Substitutions in an Antibody Fv Directed at a Bacterial VOC Domain-Containing Protein

The target is a bacterial VOC domain-containing protein, or possibly one domain of it: MTTANGVTLDFATVDIDIPVQHYAFLVSEDEFDAILARLVEGGIPVQADPQGRHPGRINRNDGGRGVYFSDPSGHGMEAFTRPYGSDPSSPLNGVTQDVPGAR

The starting Fv, with heavy and light chains each numbered sequentially: VH: EVQLVESGGGLVQPGRSLRLSCAASGFTFSDNLMHWVRQVPGKGLEWVSGINPDSSLIGYVKSVKGRFTISRDNAKNSLYLQMNSLRAEDTALYYCVKDDYDDDTGEDPLSWGQGTLVTVSS VL: DIQMTQSPSTLSASVGDRVTITCRASQSVYNYLAWYQQKPGKAPKFLIYKGSNLGRGTPSRFSGSGDGTEFSLTISSLQPDDFATYYCLEYFMLLWTFGQGTKVEIK

The two are predicted to dock like this:
Amino acid sequence: MTTANGVTLDFATVDIDIPVQHYAFLVSEDEFDAILARLVEGGIPVQADPQGRHPGRINRNDGGRGVYFSDPSGHGMEAFTRPYGSDPSSPLNGVTQDVPGAR
Amino acid sequence: EVQLVESGGGLVQPGRSLRLSCAASGFTFSDNLMHWVRQVPGKGLEWVSGINPDSSLIGYVKSVKGRFTISRDNAKNSLYLQMNSLRAEDTALYYCVKDDYDDDTGEDPLSWGQGTLVTVSS
Amino acid sequence: DIQMTQSPSTLSASVGDRVTITCRASQSVYNYLAWYQQKPGKAPKFLIYKGSNLGRGTPSRFSGSGDGTEFSLTISSLQPDDFATYYCLEYFMLLWTFGQGTKVEIK
């Protein structure tokens, strides 16, 4: 999977004990739709926030969309469509939306 | 008024099991993150495990992964910790903790139970 | 799991002293770091969240700074009520990590 900035995402399972990490990917709106559809179809739980307070939802931070999920190794993954802090005045900051069919 | 009441602690031999329970009231339990935090008397705090509202996200500290299982029953407003293969280093006071860090009011985001003591000794 | 290294482990100080406690994380926790005070037999007391924001009721002599991997708690003029153990907590993900604690003792 390639992000809007051209970075290729590679989800690998590692048999060694490594620390859980957070990976964040800035993507286009179309890439976000594709990622979200794959997560829902694959039955992978999604959350609007990194702690999982809002399961089955996406956020609208900075007027874009954002979603958190775990990779197979347990790392925290994030896809989002607007850079962090790019619209601090957005009325959508703090708003979350249901994802139909999400866990 | 938020209340968190832990139970199920006691004295057990190494290798045995205990199940801790936490009865919650005074808030919408099904909306909250919940955690177990332990503290050896006179020592530091250690996060043990956490669980999100629908149990779709669960975490464990490395030293208990594979031995402990966190669960919740939202219909009974209860949090649980199944502790298997107990070791002496698991001896601690175990706290049930309600987590409200999503709150940006500056109020204390955590509510703590009184704790239940687990002693693992031969 | 994130490693949190809190220093010093013990700090001897007098009333009126300026005291600084540090926490270092093994990877970025952004600004998701809180500071707690604990006295024997009591639950931890909330002081600071998001690295530098004072909790409601936290005296103004307390301040927090840092983001990413390095954070500090400063007490500008130590008071008798401030002799306690202090913990940092990273809470960015569901998995939490406490620092080991810093016991602030009377000199």

All structures and effects on binding described here are inferred by computation, and none has been measured.

1. The first mutant combines heavy P53I with light F92M and L94I, and it ranks level with the starting design, which remains the template. Heavy Ile53 lies against target Pro55, whereas the proline lay against target Arg53. Light Met92 keeps a backbone hydrogen bond to target Gln51 but loses the aromatic ring's contacts with target His22 and Pro50, and light position 94 stays peripheral. Hydrogen bonds elsewhere also disappear, so the contacts do not readily explain the tie.

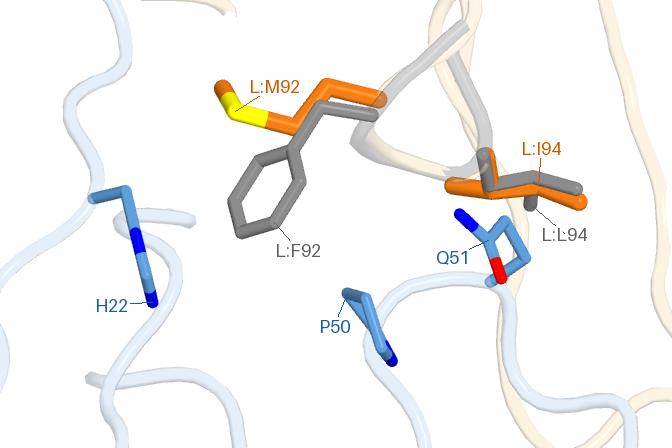
Light F92M and L94I near target His22, Pro50 and Gln51, with old side chains in gray, new ones in orange and target residues in blue. Each close-up shows one of several predicted models, with close polar atoms joined by dashes; some don't hold up in repeat predictions, and the text doesn't count them.

2. With heavy L33Q, D54S and Y101D, the mutant ranks far worse. In the template, heavy Leu33 rests on target Gln51 and Arg53, heavy Asp54 meets target Pro55, and heavy Tyr101 grazes Arg53. The mutant cannot be placed reliably on the target, so its contacts are unknown. Losing the leucine's nonpolar surface is one possible cause, but the three effects cannot be separated.

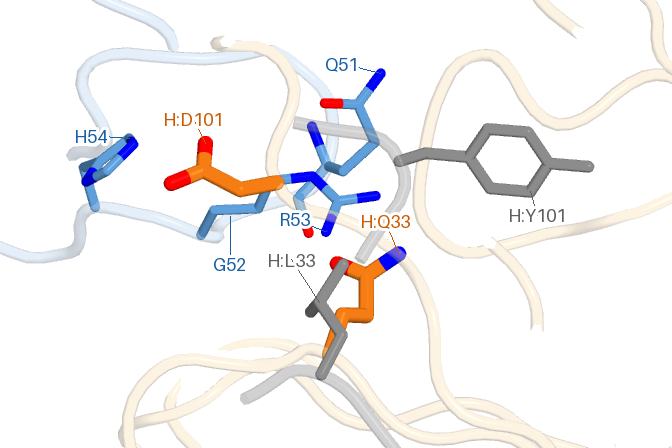
Heavy L33Q and Y101D superimposed on the template's pose, beside target Gln51, Gly52, Arg53 and His54.

3. Heavy D54N alone leaves the prediction essentially unchanged. Asparagine is close to aspartate in size and shape, and it sits against target Pro55 as before. The negative charge at this CDR-H2 position therefore appears dispensable. The template stays as it is.

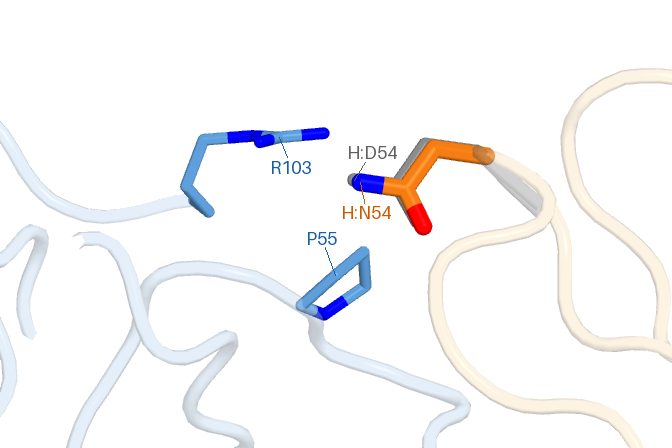
Heavy D54N with target Pro55 and Arg103.

4. Pairing heavy S56G with light F92Y gives a mutant that underperforms in silico. Light Tyr92 preserves the phenylalanine's contacts with target His22, Pro50 and Gln51. Heavy Gly56, having no side chain, gives up most of the serine's contact with target Pro45. That loss is the more visible explanation, although a cost from the added tyrosine hydroxyl cannot be excluded.

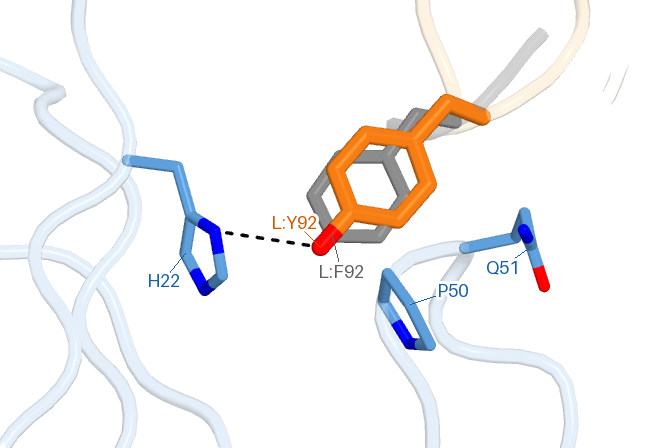
Light F92Y with target His22, Pro50 and Gln51.

5. Heavy D54N and S56L together are predicted to stabilize the complex. Heavy Asn54 still meets target Pro55, while heavy Leu56 keeps the contact with target Pro45 and extends to target Arg103. A leucine can cover both a proline ring and the aliphatic part of an arginine. Because D54N alone is neutral, the gain probably comes from the leucine. Both substitutions enter the template.

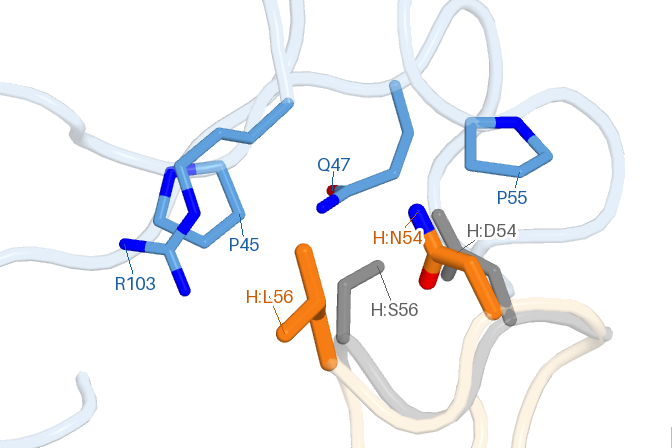
Heavy S56L and D54N among target Pro45, Gln47, Pro55 and Arg103.

6. Heavy Y101E, in CDR-H3, comes out ahead in the prediction. Where the tyrosine only brushed target Arg53, the glutamate lies along it and hydrogen-bonds to target His54, taking over contacts previously made by heavy Asp102. An acidic side chain plausibly suits the neighborhood of an arginine. Heavy Asp100 also gains a backbone hydrogen bond to Arg53, and light Gln27 a hydrogen bond to target Gln21. This mutant becomes the template.

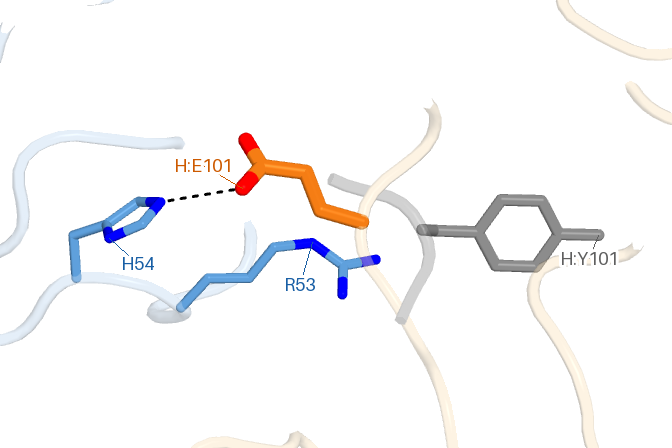
Heavy Y101E beside target Arg53 and His54.

7. Light L95P is computed to be highly unfavorable. Neither residue makes a lasting contact with the target, yet the Fv shifts position. Heavy Asn52 and Asn54 leave target Gly52 and Pro55, while CDR-L1 picks up target Tyr84 and Asn61. Proline restricts the backbone and lacks an amide hydrogen, so it may act indirectly by reshaping CDR-L3.

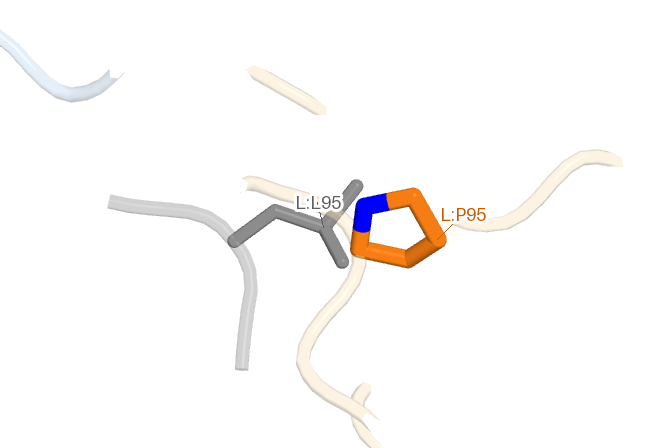
Light L95P with the template superimposed on the mutant's pose and no target residue near enough to draw.

8. The mutant carrying heavy L56I, D99Q and D100G falls far behind in the prediction. Heavy Ile56 still reaches target Pro45 and Arg103, and heavy positions 99 and 100 keep their backbone hydrogen bonds to target Arg53. Neutral glutamine, however, cannot replace the salt bridge from heavy Asp99 to that arginine, and glycine may loosen the loop. The light chain gains some contacts but loses the hydrogen bond from its Tyr30 to target His22. The missing charge is a likely contributor, though it is not tested alone.

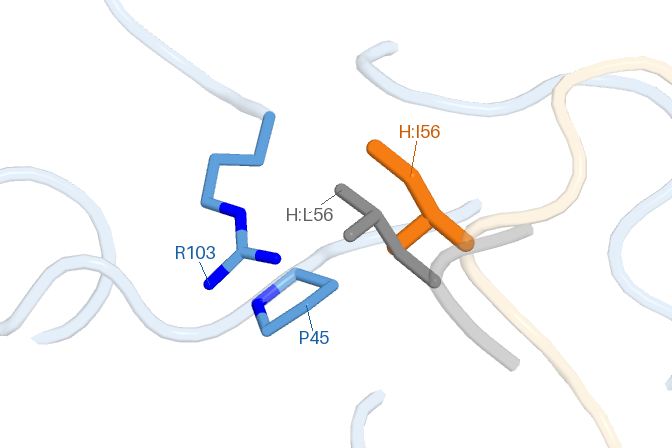
Heavy L56I with target Pro45 and Arg103.

9. Heavy L56F with light Y30F and L94A is predicted to destabilize the complex severely. Heavy Phe56 retains the leucine's partners. Light Phe30 still leans on target His22 but lacks the hydroxyl to hydrogen-bond with it, and light Ala94 loses a faint contact with target Gln51. The bond between light Gln27 and target Gln21 also goes. The hydroxyl may be important, but added bulk at heavy position 56 or lost bulk at light position 94 could also matter.

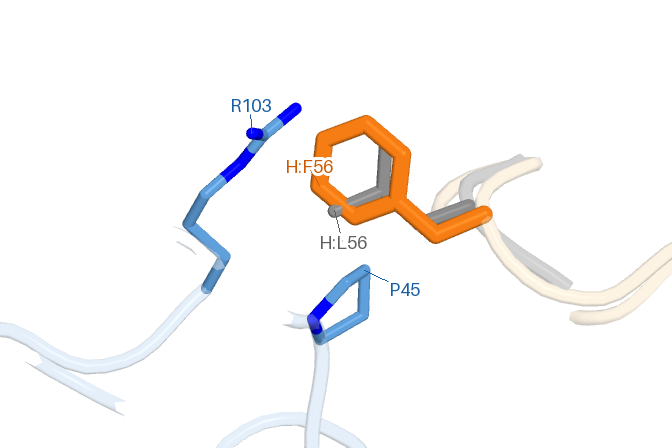
Heavy L56F with target Pro45 and Arg103.

10. Combining heavy N52R with light Y32F and F92V yields a mutant that ranks far worse, with no dependable arrangement on the target. In the template, heavy Asn52 fits against target Gly52 and hydrogen-bonds to its backbone, light Tyr32 skims target Gln51, and light Phe92 covers target His22 and Pro50. Arginine may be too long for so close an approach to the backbone, and valine too short to stand in for the ring.

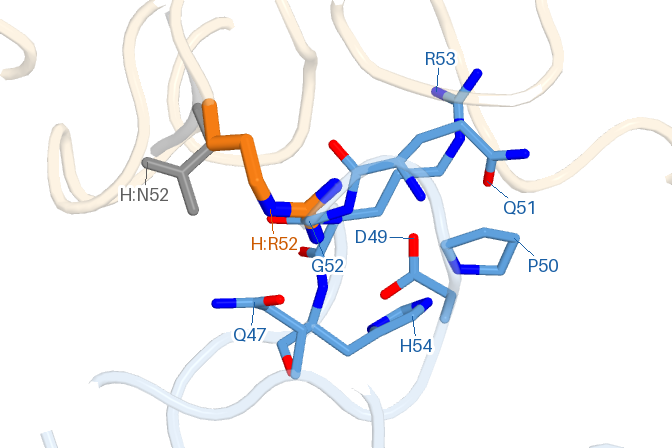
Heavy N52R superimposed on the template's pose, with target Gln47 and Asp49 through His54.

11. Heavy P53Y, N54M and D100W together underperform in silico by a wide margin. The template's heavy Pro53 and Asn54 both touch target Pro55, and heavy Asp100 makes a backbone hydrogen bond to target Arg53. No trustworthy complex emerges for comparison. All three replacements are larger than the originals, so crowding or distortion of the loops is a reasonable guess.

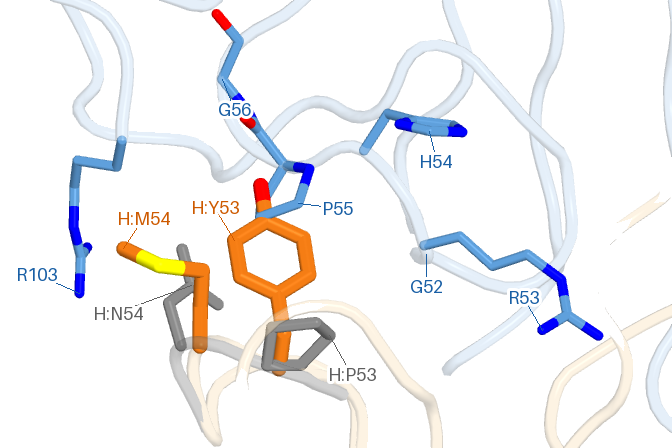
Heavy P53Y and N54M superimposed on the template's pose, with target Gly52 through Gly56 and Arg103.

12. Heavy N32H ranks about the same as the template. Neither asparagine nor histidine at this CDR-H1 position engages the target consistently, which fits the neutral result. The template is unchanged.

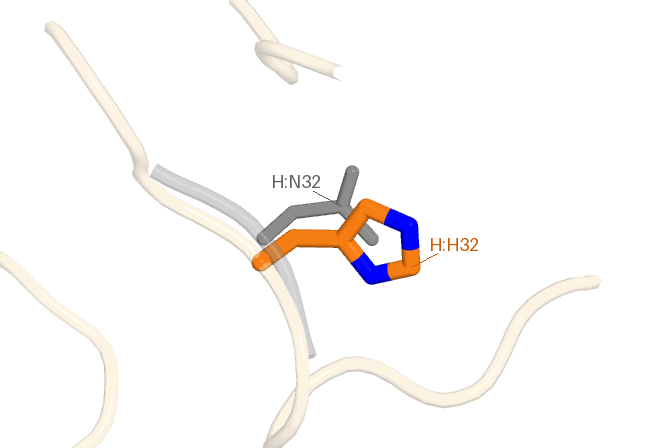
Heavy N32H, with no target residue close enough to show.

13. Heavy P109H makes no appreciable difference to the prediction. This CDR-H3 position has no persistent target contact before or after the substitution. Heavy Lys62, in the framework, gains packing against target Asp17 without evident benefit, and the template is retained.

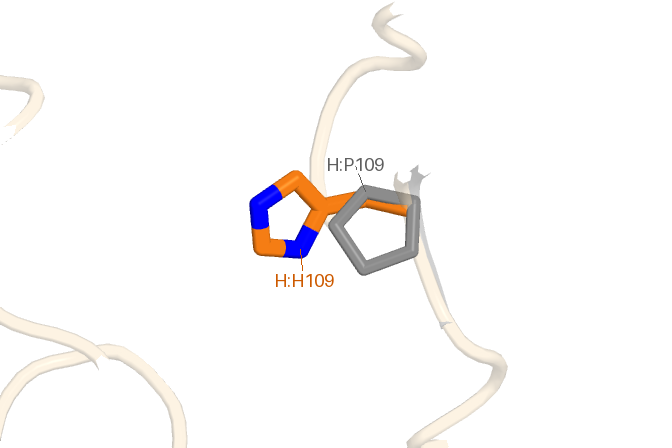
Heavy P109H, with no target residue within drawing distance.

14. Heavy L57N and E101Y with light F92M are computed to be strongly unfavorable. Heavy Asn57 turns the leucine's glancing contacts into a hydrogen bond with target Gln47 and packing against target Gln51. In contrast, heavy Tyr101 loses the bond to target His54, which passes to heavy Asp102, and hardly reaches target Arg53. Light Met92 gives up target His22 and Pro50. Other losses include the contact of heavy Leu56 with target Arg103 and the salt bridge from heavy Lys62 to target Asp17. These seem to outweigh the gains, but no one substitution can be blamed.

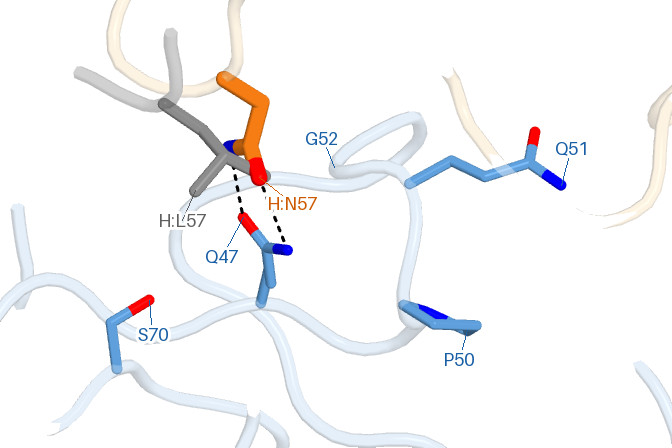
Heavy L57N among target Gln47, Pro50, Gln51, Gly52 and Ser70.

15. The mutant with heavy N32H, E101Y and P109H outperforms the template in silico. Neither histidine holds a contact with the target, and heavy Tyr101 lies against target Arg53 without the glutamate's bond to target His54. Heavy Asp108 gains a salt bridge to Arg53 as heavy Asp99 and Asp100 lose their backbone hydrogen bonds to it, and light Tyr91 gains a backbone hydrogen bond to target Gln51. Since each histidine alone is neutral, the substitutions may cooperate to rearrange CDR-H3 around the arginine. All three pass into the template.

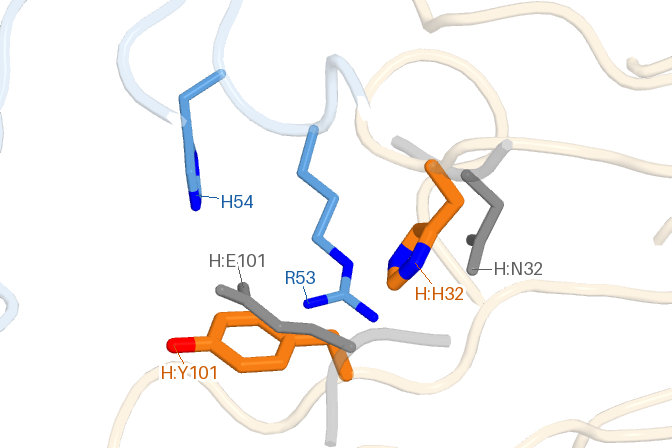
Heavy E101Y and N32H, shown with target Arg53 and His54.

16. Light L94Q comes out even in the prediction. The leucine only skirts target Pro50 and Gln51, whereas the glutamine hydrogen-bonds to the backbone of target Gly74. Light Tyr32 and Trp96 also gain contacts with target Pro50 and Gln51, respectively. The cost of removing water from a polar side chain may offset these additions, and the substitution is not kept.

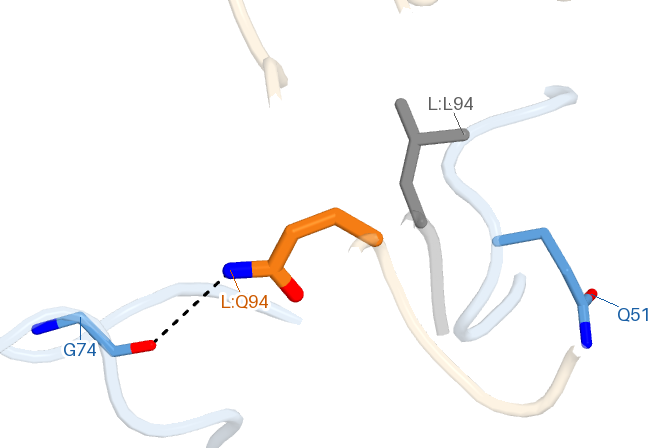
Light L94Q with target Gln51 and Gly74.

The best design overall is mutant 15, which ranks far better than the starting Fv and differs from it by heavy N32H, D54N, S56L and P109H: VH: EVQLVESGGGLVQPGRSLRLSCAASGFTFSDHLMHWVRQVPGKGLEWVSGINPNSLLIGYVKSVKGRFTISRDNAKNSLYLQMNSLRAEDTALYYCVKDDYDDDTGEDHLSWGQGTLVTVSS VL: DIQMTQSPSTLSASVGDRVTITCRASQSVYNYLAWYQQKPGKAPKFLIYKGSNLGRGTPSRFSGSGDGTEFSLTISSLQPDDFATYYCLEYFMLLWTFGQGTKVEIK

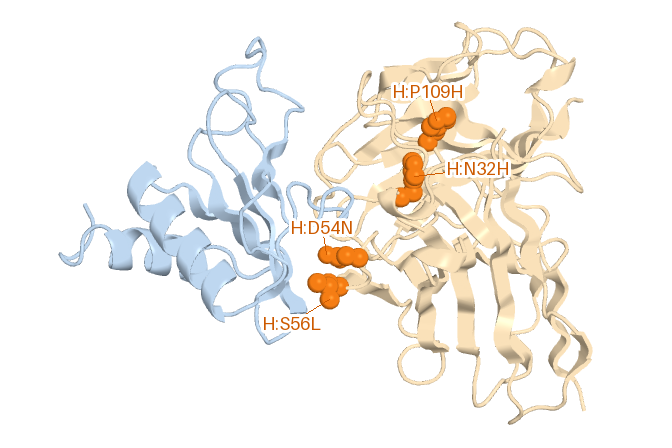
The final complex, with the target in pale blue, the Fv in pale orange and side chains that differ from the start as orange spheres.

The predictions favor a binder that surrounds the target loop from Pro50 to Pro55. Target Arg53 is best served by both charge and packing, with salt bridges from heavy Asp99 and Asp108 and contact from heavy Leu33 and Tyr101. Next to it, target His54 hydrogen-bonds to heavy Asp103. Heavy position 101 can take glutamate or tyrosine depending on its surroundings, with tyrosine favored alongside heavy His32 and His109. In CDR-H2, the preferred residues are a compact Asn52 to bond with the backbone of target Gly52, modest side chains at positions 53 and 54 against target Pro55, and a leucine at 56 spanning target Pro45 and Arg103.

On the light chain, the predictions favor aromatic residues. Light Tyr30 offers both a ring and a hydrogen bond to target His22, and light Phe92 covers target His22 and Pro50. Target Gln51 rests against light Tyr32 and receives backbone hydrogen bonds from light positions 91 and 92.

The clearest substitution to avoid is proline at light position 95, which is computed to be very costly on its own. Other warnings come from combined substitutions and are less certain. Mutants rank poorly when they neutralize heavy Asp99, make heavy Leu33 polar, reduce heavy position 56 to glycine, put very large side chains at heavy positions 52 to 54, or remove the hydroxyl of light Tyr30.